Biochemist: The starting design is a 65-residue minibinder against a metazoan F5/8 type C domain-containing protein.

Target: MFDLALLSAGACIAEVTSSDVNYPPENIIDGTNETFWTTTGLYPQHFIISFTSPVLIQTVEIKCVNVKGLLVDRSVQNVPEDFERIQKRVLDHVEGQQQTEEFQLADDTTAQHLKFTITSGHDHFAAVYRVHVNGRAVHQSM

Starting binder: QRRKSRREEYRELLEKISVEELPEDLVEQFKKGLKSKSNAVRKLYEVQYPFFVDIFGEDFIKLIQ

Structure prediction before any mutation:
């Protein structure tokens, strides 16, 4: 099992609702905990991580600031469409501190795309500085 | 480019209110966020701060001092 959500592994940001030019959504998957994407505008806000091929996911971890309502959806389609909800969380907030939330997924969770929707925040803006997707590639002949 | 960005839409909403109408928790979180020992938290508020100053001017600067 390894982190699938890396630009170096071929993952990309297929869609984002908003972006600051200096803090783009690719910062979520650049492999460092020092960069981040920040929302610019009202909730809801989302970003979509797309993998090079279908993957089987064990865990997802998100490192963020000011996130409150969080939805995680998956798509198995070749394009980022037909999403199915796999997680819904309300993240705890400790003022002035980063948040880390980890999701253990069901054993058969496959995806080509993951959509992360911030539905609400502990402030008017939020940031995501890393998403880890731990899993493995799925053989296409399955 | 002629489409409004999400930032431009948010600016338009904020321009309809006075600085006194900002939620008190937003103001308190700016005061604390700009002084945070967490780089990610502090940089987030540093990135957002100029946007609010541009909209509300010195009144915002004084409000969050």
């Amino acid at each position: 099992m390894f982190d699938l959500a890396l630009l170096s592994a071929g993952a990309c940001i297929a869609e984002v609702t908003s972006s600051d030019v200096n803090y783009p959504p690719e910062n979520i998957i650049d492999g460092t905990n020092e960069t981040f994407w920040t929302t610019t505008g009202l909730y809801p806000q989302h970003f979509i991580i797309s993998f090079t091929s279908p993957v089987l996911i064990q865990t997802v971890e998100i490192k963020c600031v000011n996130v409150k309502g969080l939805l995680v959806d998956r798509s198995v389609q070749n394009v980022p469409e037909d999403f199915e909800r796999i997680q819904k969380r309300v993240l705890d907030h400790v003022e002035g501190q980063q948040q880390t939330e980890e999701f253990q997924l069901a054993d058969d969770t496959t995806a080509q795309h993951l959509k992360f929707t911030i539905t609400s925040g502990h402030d008017h803006f939020a940031a995501v500085y890393r998403v880890h997707v731990n899993g493995r590639a799925v053989h296409q002949s399955m | 480019q002629r489409r409004k960005s999400r930032r431009e839409e948010y600016r338009e909403l904020l321009e309809k209110i006075s600085v006194e109408e900002l939620p008190e928790d937003l103001v308190e979180q700016f005061k604390k966020g700009l002084k945070s020992k967490s780089n990610a938290v502090r940089k987030l508020y540093e990135v957002q701060y100029p946007f609010f100053v541009d909209i509300f001017g010195e009144d915002f600067i004084k409000l969050i001092q």

How does it sit?

Structural biologist: The structures and binding effects are all predictions and may be mistaken. The binder lays three helices across a site made mostly of loops. Helix 1 covers target Asp20 and Leu42, helix 2 meets target His124 and Phe125, and helix 3 runs through the middle, setting its Leu44 into a hydrophobic patch. This design is our first template, and each mutant is compared with the template it comes from.

Biochemist: What does Arg7Glu/Val41Ile do?

Structural biologist: Binder Arg7 forms a salt bridge with target Asp20, while binder Val41 rests against target Val65, Gly96 and Gln97. The pair is computed to be unfavorable. The bridge disappears and Ile41 only grazes the target. Charge repulsion and a poorer fit could both contribute.

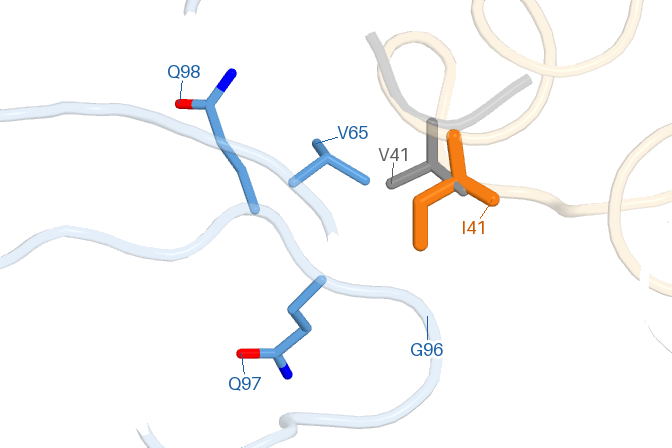
Val41Ile beside target Val65, Gly96 and Gln97, with the old side chain gray, the new one orange and target residues blue. In every panel, a dashed line is a polar contact in that particular model; only those that persist from model to model count as bonds in the text.

Biochemist: And Arg7Trp/Phe30Leu?

Structural biologist: This replaces the same arginine, along with the binder ring that meets target Phe125. It is computed to be unfavorable. No reliable pose emerges, so there are no new contacts to interpret.

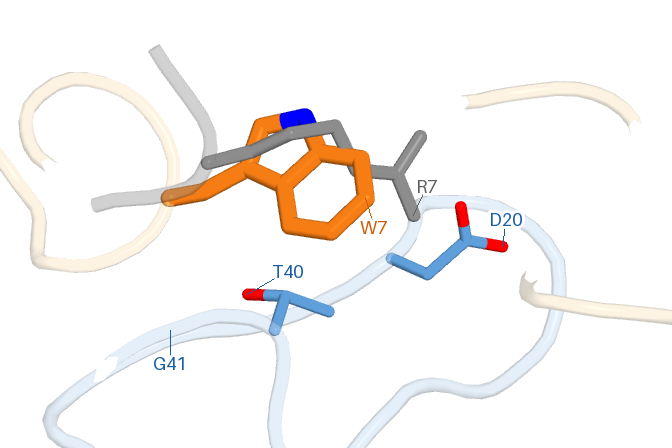
Arg7Trp with target Asp20, Thr40 and Gly41.

Biochemist: What about Ala40Pro/Lys43Arg?

Structural biologist: Binder Ala40 touches target Gln98 and Tyr129, and binder Lys43 lies against target Phe36. This mutant is computed to be favorable and becomes the template. Those contacts persist, while the proline's backbone hydrogen-bonds to target Tyr129 and the arginine to the backbone of target Glu34. Proline may steady the start of helix 3, and arginine offers more hydrogen-bond donors, but their contributions cannot be separated.

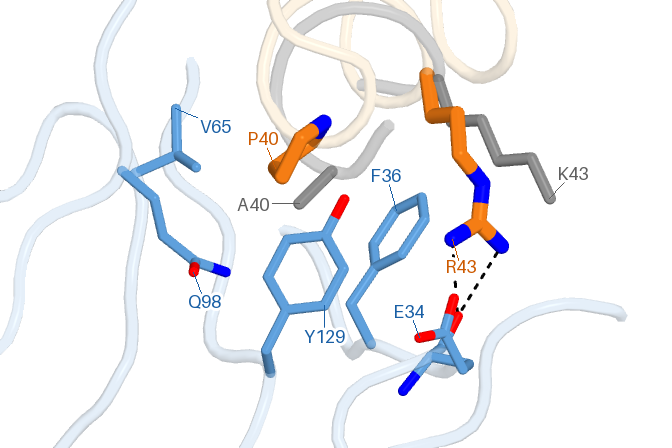
Ala40Pro/Lys43Arg with target Glu34, Phe36, Gln98 and Tyr129.

Biochemist: How does Gln48Asn fare?

Structural biologist: Binder Gln48 hydrogen-bonds to target Thr38 and Thr40 and touches target Phe125. Shortening it is computed to be unfavorable. Asparagine keeps the same partners, so local contacts do not explain this, though binder Leu44 loses touch with target Val65.

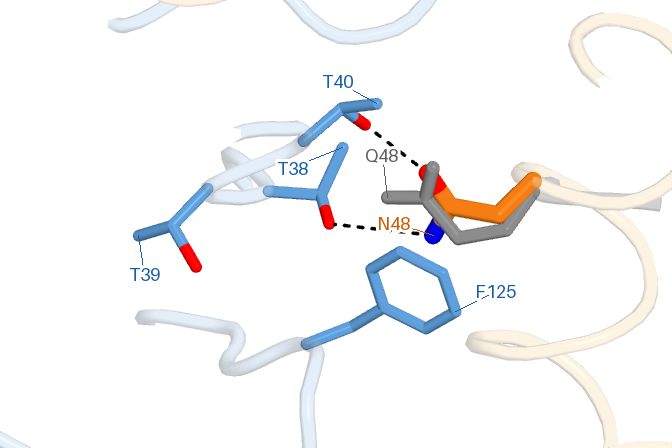
Gln48Asn with target Thr38, Thr40 and Phe125.

Biochemist: And Arg6Glu?

Structural biologist: Binder Arg6 hydrogen-bonds to the target backbone at Thr17, Leu42 and Pro44. The charge reversal is computed to be unfavorable. Glutamate only brushes the surface, probably because its shorter side chain cannot donate hydrogen bonds to backbone carbonyls.

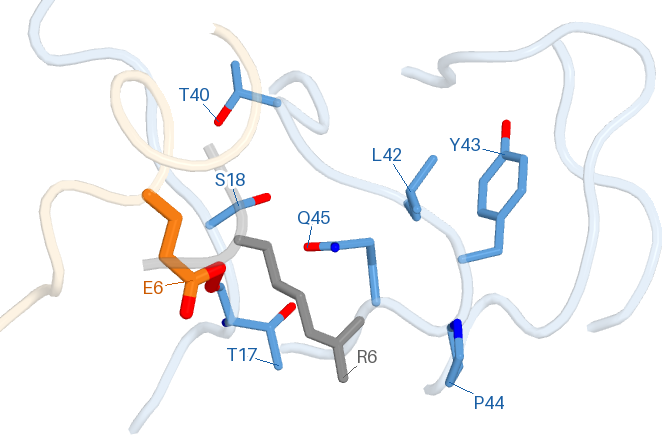
Arg6Glu with target Thr17, Leu42, Pro44 and Gln45.

Biochemist: What happens with Val47Ala?

Structural biologist: Binder Val47 sits against target Tyr23 and Phe36. The substitution is computed to be strongly favorable and is carried forward. Alanine still touches both rings, and binder Arg43 gains a salt bridge with target Glu34. A smaller side chain may let helix 3 seat better, and alanine also suits a helix better than branched valine does.

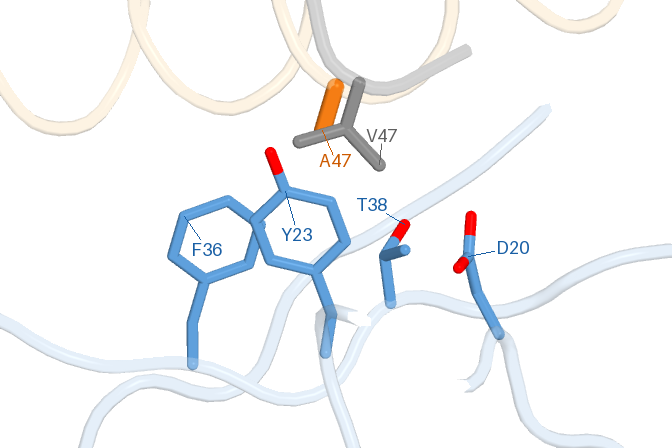
Val47Ala with target Tyr23 and Phe36.

Biochemist: What about Gln29Ser/Gln48Asn?

Structural biologist: Here binder Gln29 touches target Asp123, and binder Gln48 hydrogen-bonds to target Thr38 and the Thr39 backbone. Together the substitutions are computed to be favorable, and both enter the template. The serine hydrogen-bonds to target Asp123, and the asparagine to target Thr38 and Thr40. Gln48Asn alone is unfavorable in the earlier template, so the difference could reflect the serine, the presence of binder Ala47, or both.

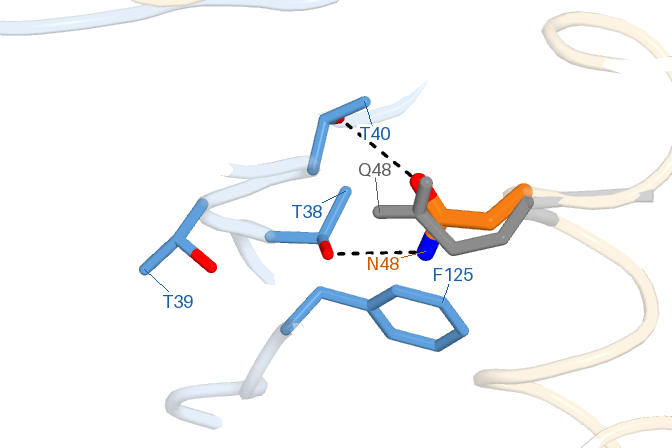
Gln48Asn with target Thr38, Thr39, Thr40 and Phe125.

Biochemist: And Leu44Ser/Tyr45Trp?

Structural biologist: Binder Leu44 nestles among target Val65, Phe125, Ala126 and Ala127, while binder Tyr45 hydrogen-bonds to target Asn66 and Asp123. This mutant is computed to be strongly unfavorable. Serine scarcely reaches the patch, and tryptophan stays in contact without those hydrogen bonds. Lost hydrophobic burial and lost polar pairing are both plausible causes.

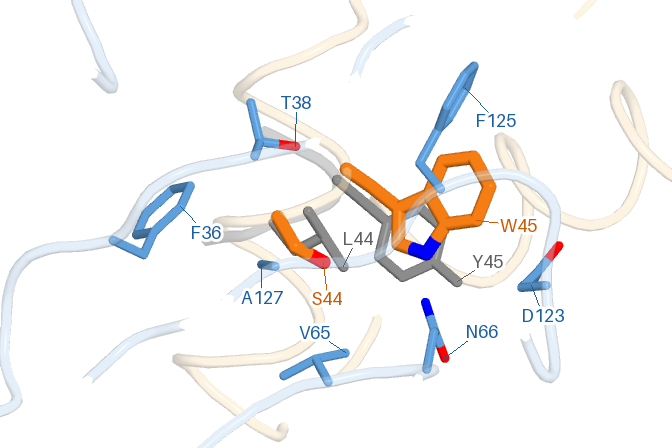
Leu44Ser/Tyr45Trp with target Val65, Asn66, Asp123 and Phe125.

Biochemist: How about Arg43Asp/Phe51Leu?

Structural biologist: Binder Arg43 pairs with target Glu34, and binder Phe51 leans on target Thr40. The combination is computed to be unfavorable. Aspartate still meets target Phe36 but forfeits the salt bridge, and leucine makes only glancing contact. An acid near target Glu34 may also be repelled.

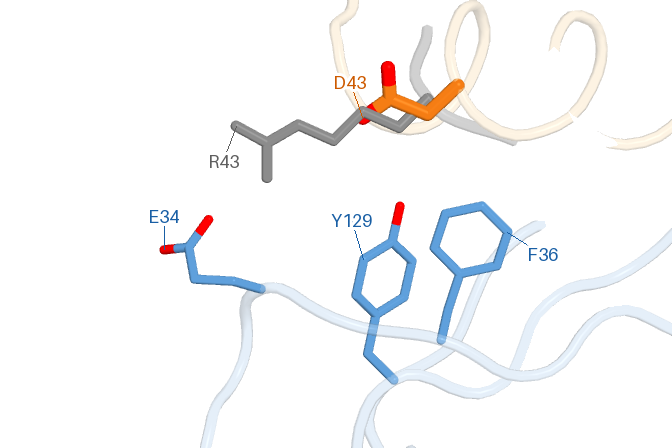
Arg43Asp with target Glu34, Phe36 and Tyr129.

Biochemist: What does Leu44Asp/Ala47Lys do?

Structural biologist: The leucine occupies the hydrophobic patch, and the alanine faces target Tyr23 and Phe36. Replacing them is computed to be strongly unfavorable. The binder's placement becomes uncertain, but burying charges against these nonpolar surfaces would probably be costly.

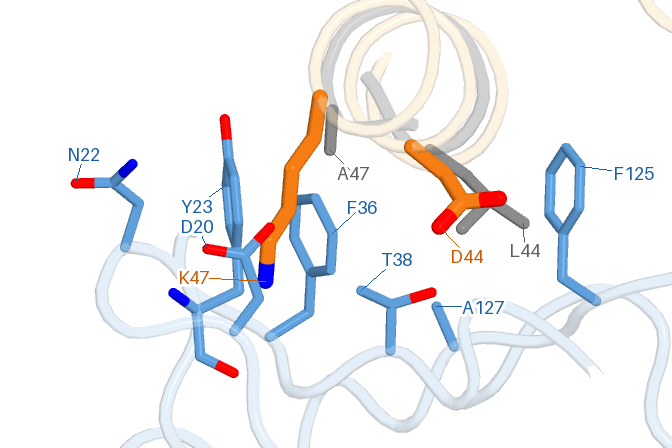
Leu44Asp/Ala47Lys laid onto the template's pose, with target Tyr23, Phe36, Phe125 and Ala127.

Biochemist: And Leu26His/Arg43His?

Structural biologist: Binder Leu26 touches target His124, while binder Arg43 spans target Glu34 and Phe36. The pair is computed to be strongly unfavorable. Both histidines keep the ring contacts, and binder His26 adds target Phe125, but the salt bridge goes. That loss may be compounded by putting a polar ring in leucine's place.

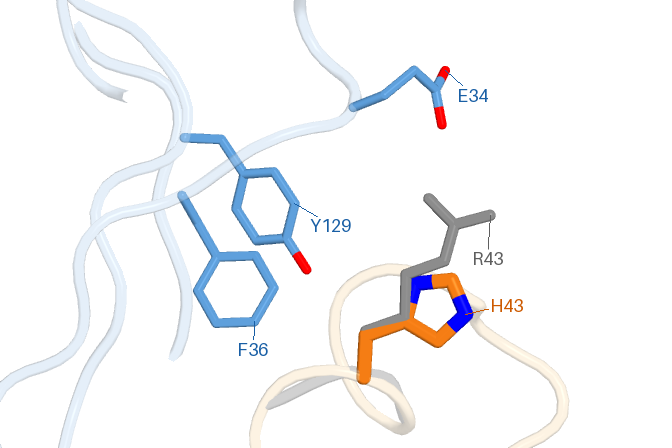
Arg43His with target Glu34, Phe36 and Tyr129.

Biochemist: What about Leu44Ser/Tyr45Val?

Structural biologist: Both original residues touch target Phe125, and the tyrosine also bonds to target Asn66 and Asp123. The change is computed to be strongly unfavorable. Serine skims the patch and valine finds no lasting contact, which probably leaves the middle of the interface poorly filled.

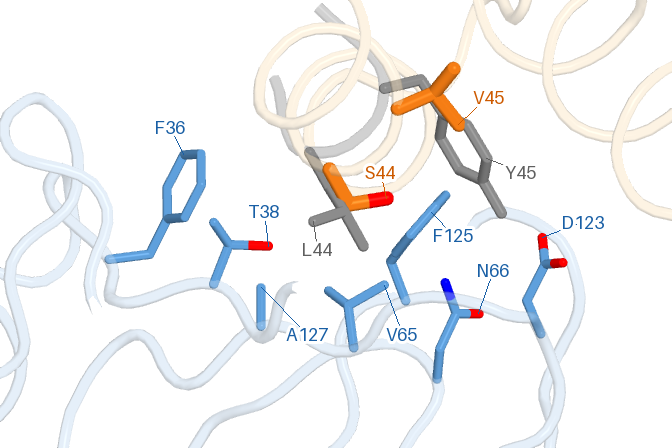
Leu44Ser/Tyr45Val with target Val65, Asn66, Asp123 and Phe125.

Biochemist: How does Arg43Gln fare?

Structural biologist: The arginine contacts target Glu34 and Phe36, and changing it alone is computed to be unfavorable. Glutamine keeps the ring contact and hydrogen-bonds to target Tyr129, but that apparently does not make up for the salt bridge.

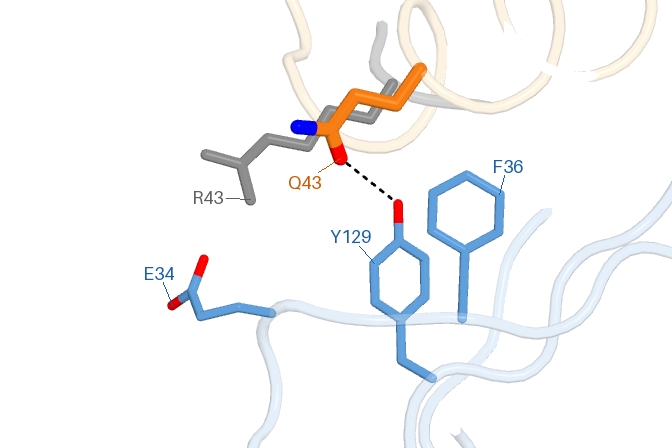
Arg43Gln with target Glu34, Phe36 and Tyr129.

Biochemist: And Tyr10Arg/Phe51Met?

Structural biologist: Binder Tyr10 lies along target Thr40, Gly41 and Leu42, and binder Phe51 shares that threonine. This mutant is computed to be unfavorable. Arginine hydrogen-bonds to the target backbone at Thr39, Gly41 and His124, but methionine has no stable partner. Binder Arg7 and Asn48 also lose their bonds to target Thr40, so disruption there may outweigh the gains.

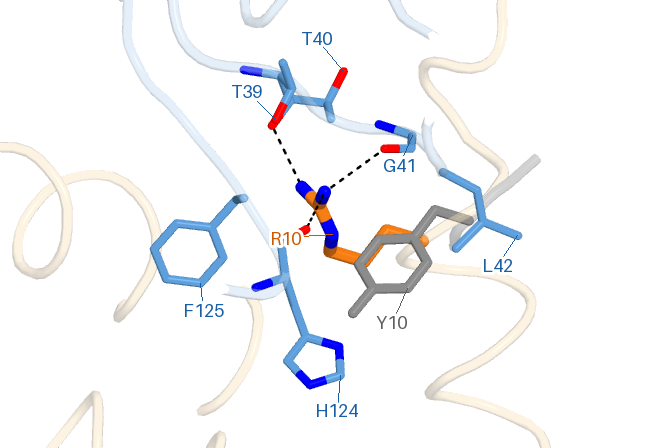
Tyr10Arg with target Thr39, Thr40, Gly41 and His124.

Biochemist: What happens with Glu9Gln/Phe51Asn?

Structural biologist: Binder Glu9 rests on target Leu42, and binder Phe51 on target Thr40. These substitutions are computed to be strongly unfavorable. Asparagine hydrogen-bonds to target Asp20, but the glutamine disengages and binder Leu13 loses target Leu42. Poorer coverage of that loop is a possible cause.

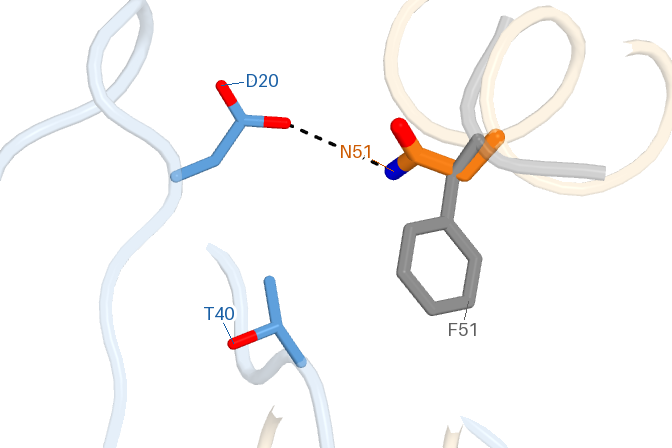
Phe51Asn with target Asp20 and Thr40.

Biochemist: What about Arg6Gln/Ala47Phe?

Structural biologist: Binder Arg6 contacts target Thr17, Pro44 and Gln45, and binder Ala47 meets target Tyr23 and Phe36. The mutant is computed to be unfavorable. Glutamine hydrogen-bonds to target Thr17 and Gln45, while phenylalanine extends to target Asp20, which loses its salt bridge with binder Arg7. The ring may crowd that pair, though either substitution could be responsible.

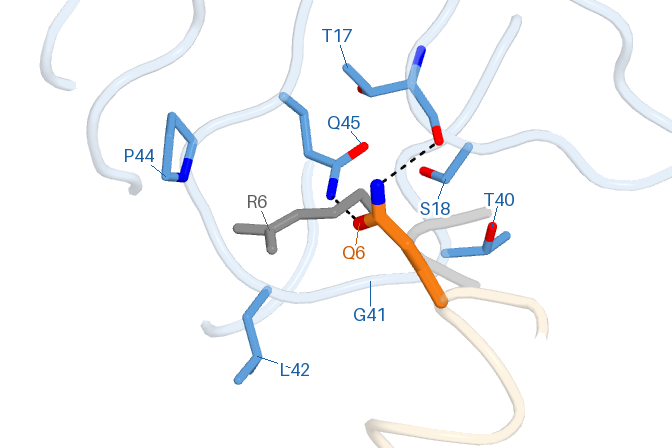
Arg6Gln with target Thr17, Ser18, Pro44 and Gln45.

Biochemist: And Arg43Ala/Leu44Met?

Structural biologist: The arginine bridges to target Glu34, and the leucine fills the hydrophobic patch. Exchanging them is computed to be strongly unfavorable. Alanine touches target Tyr23 and Phe36 but cannot form the bridge. Methionine keeps target Phe125 and Ala126 while losing Val65 and Ala127, suggesting that shape may matter as well as hydrophobicity.

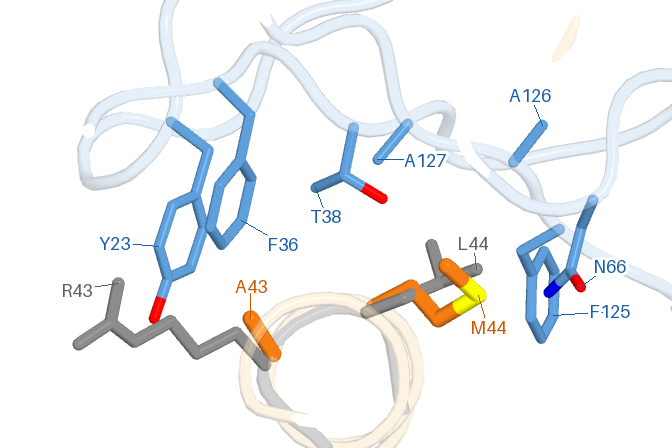
Arg43Ala/Leu44Met, with the old binder laid onto the new pose, beside target Tyr23, Phe36, Phe125 and Ala126.

Biochemist: Which design comes out best overall?

Structural biologist: The one carrying Gln29Ser/Ala40Pro/Lys43Arg/Val47Ala/Gln48Asn. It is computed to be far more favorable than the start, with a confidently predicted interface.

Its sequence: QRRKSRREEYRELLEKISVEELPEDLVESFKKGLKSKSNPVRRLYEANYPFFVDIFGEDFIKLIQ

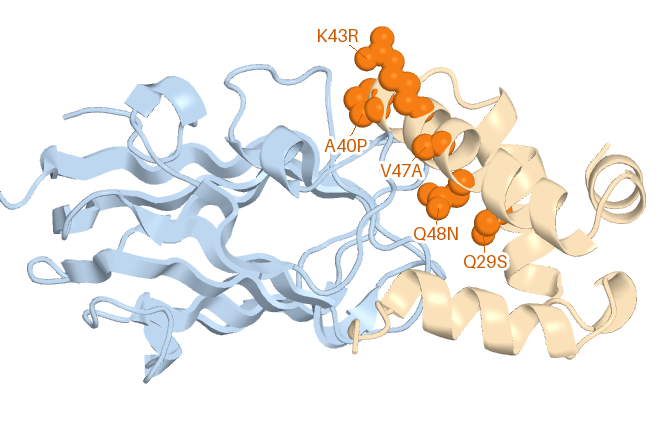
The whole final complex, with the target pale blue, the binder pale orange and side chains that differ from the start as orange spheres.

Biochemist: So what does this target want from a binder?

Structural biologist: The predictions favor an interface centered on binder helix 3: leucine at 44 for the hydrophobic patch, tyrosine at 45 for target Asn66 and Asp123, arginine at 43 for target Glu34, and a small alanine at 47 against target Tyr23 and Phe36. Binder Pro40, Ser29 and Asn48 add hydrogen bonds, though each is favored only in combination.

Around that center, they favor binder Arg6 for the target backbone, binder Arg7 for target Asp20, and aromatic rings at binder positions 10 and 51 beside target Thr40. They disfavor acids in place of the interface arginines, small polar or charged residues at 44, and bulk at 47. The preferences at binder positions 6, 43 and 47 are the clearest, because single substitutions support them; the others rest mainly on paired changes.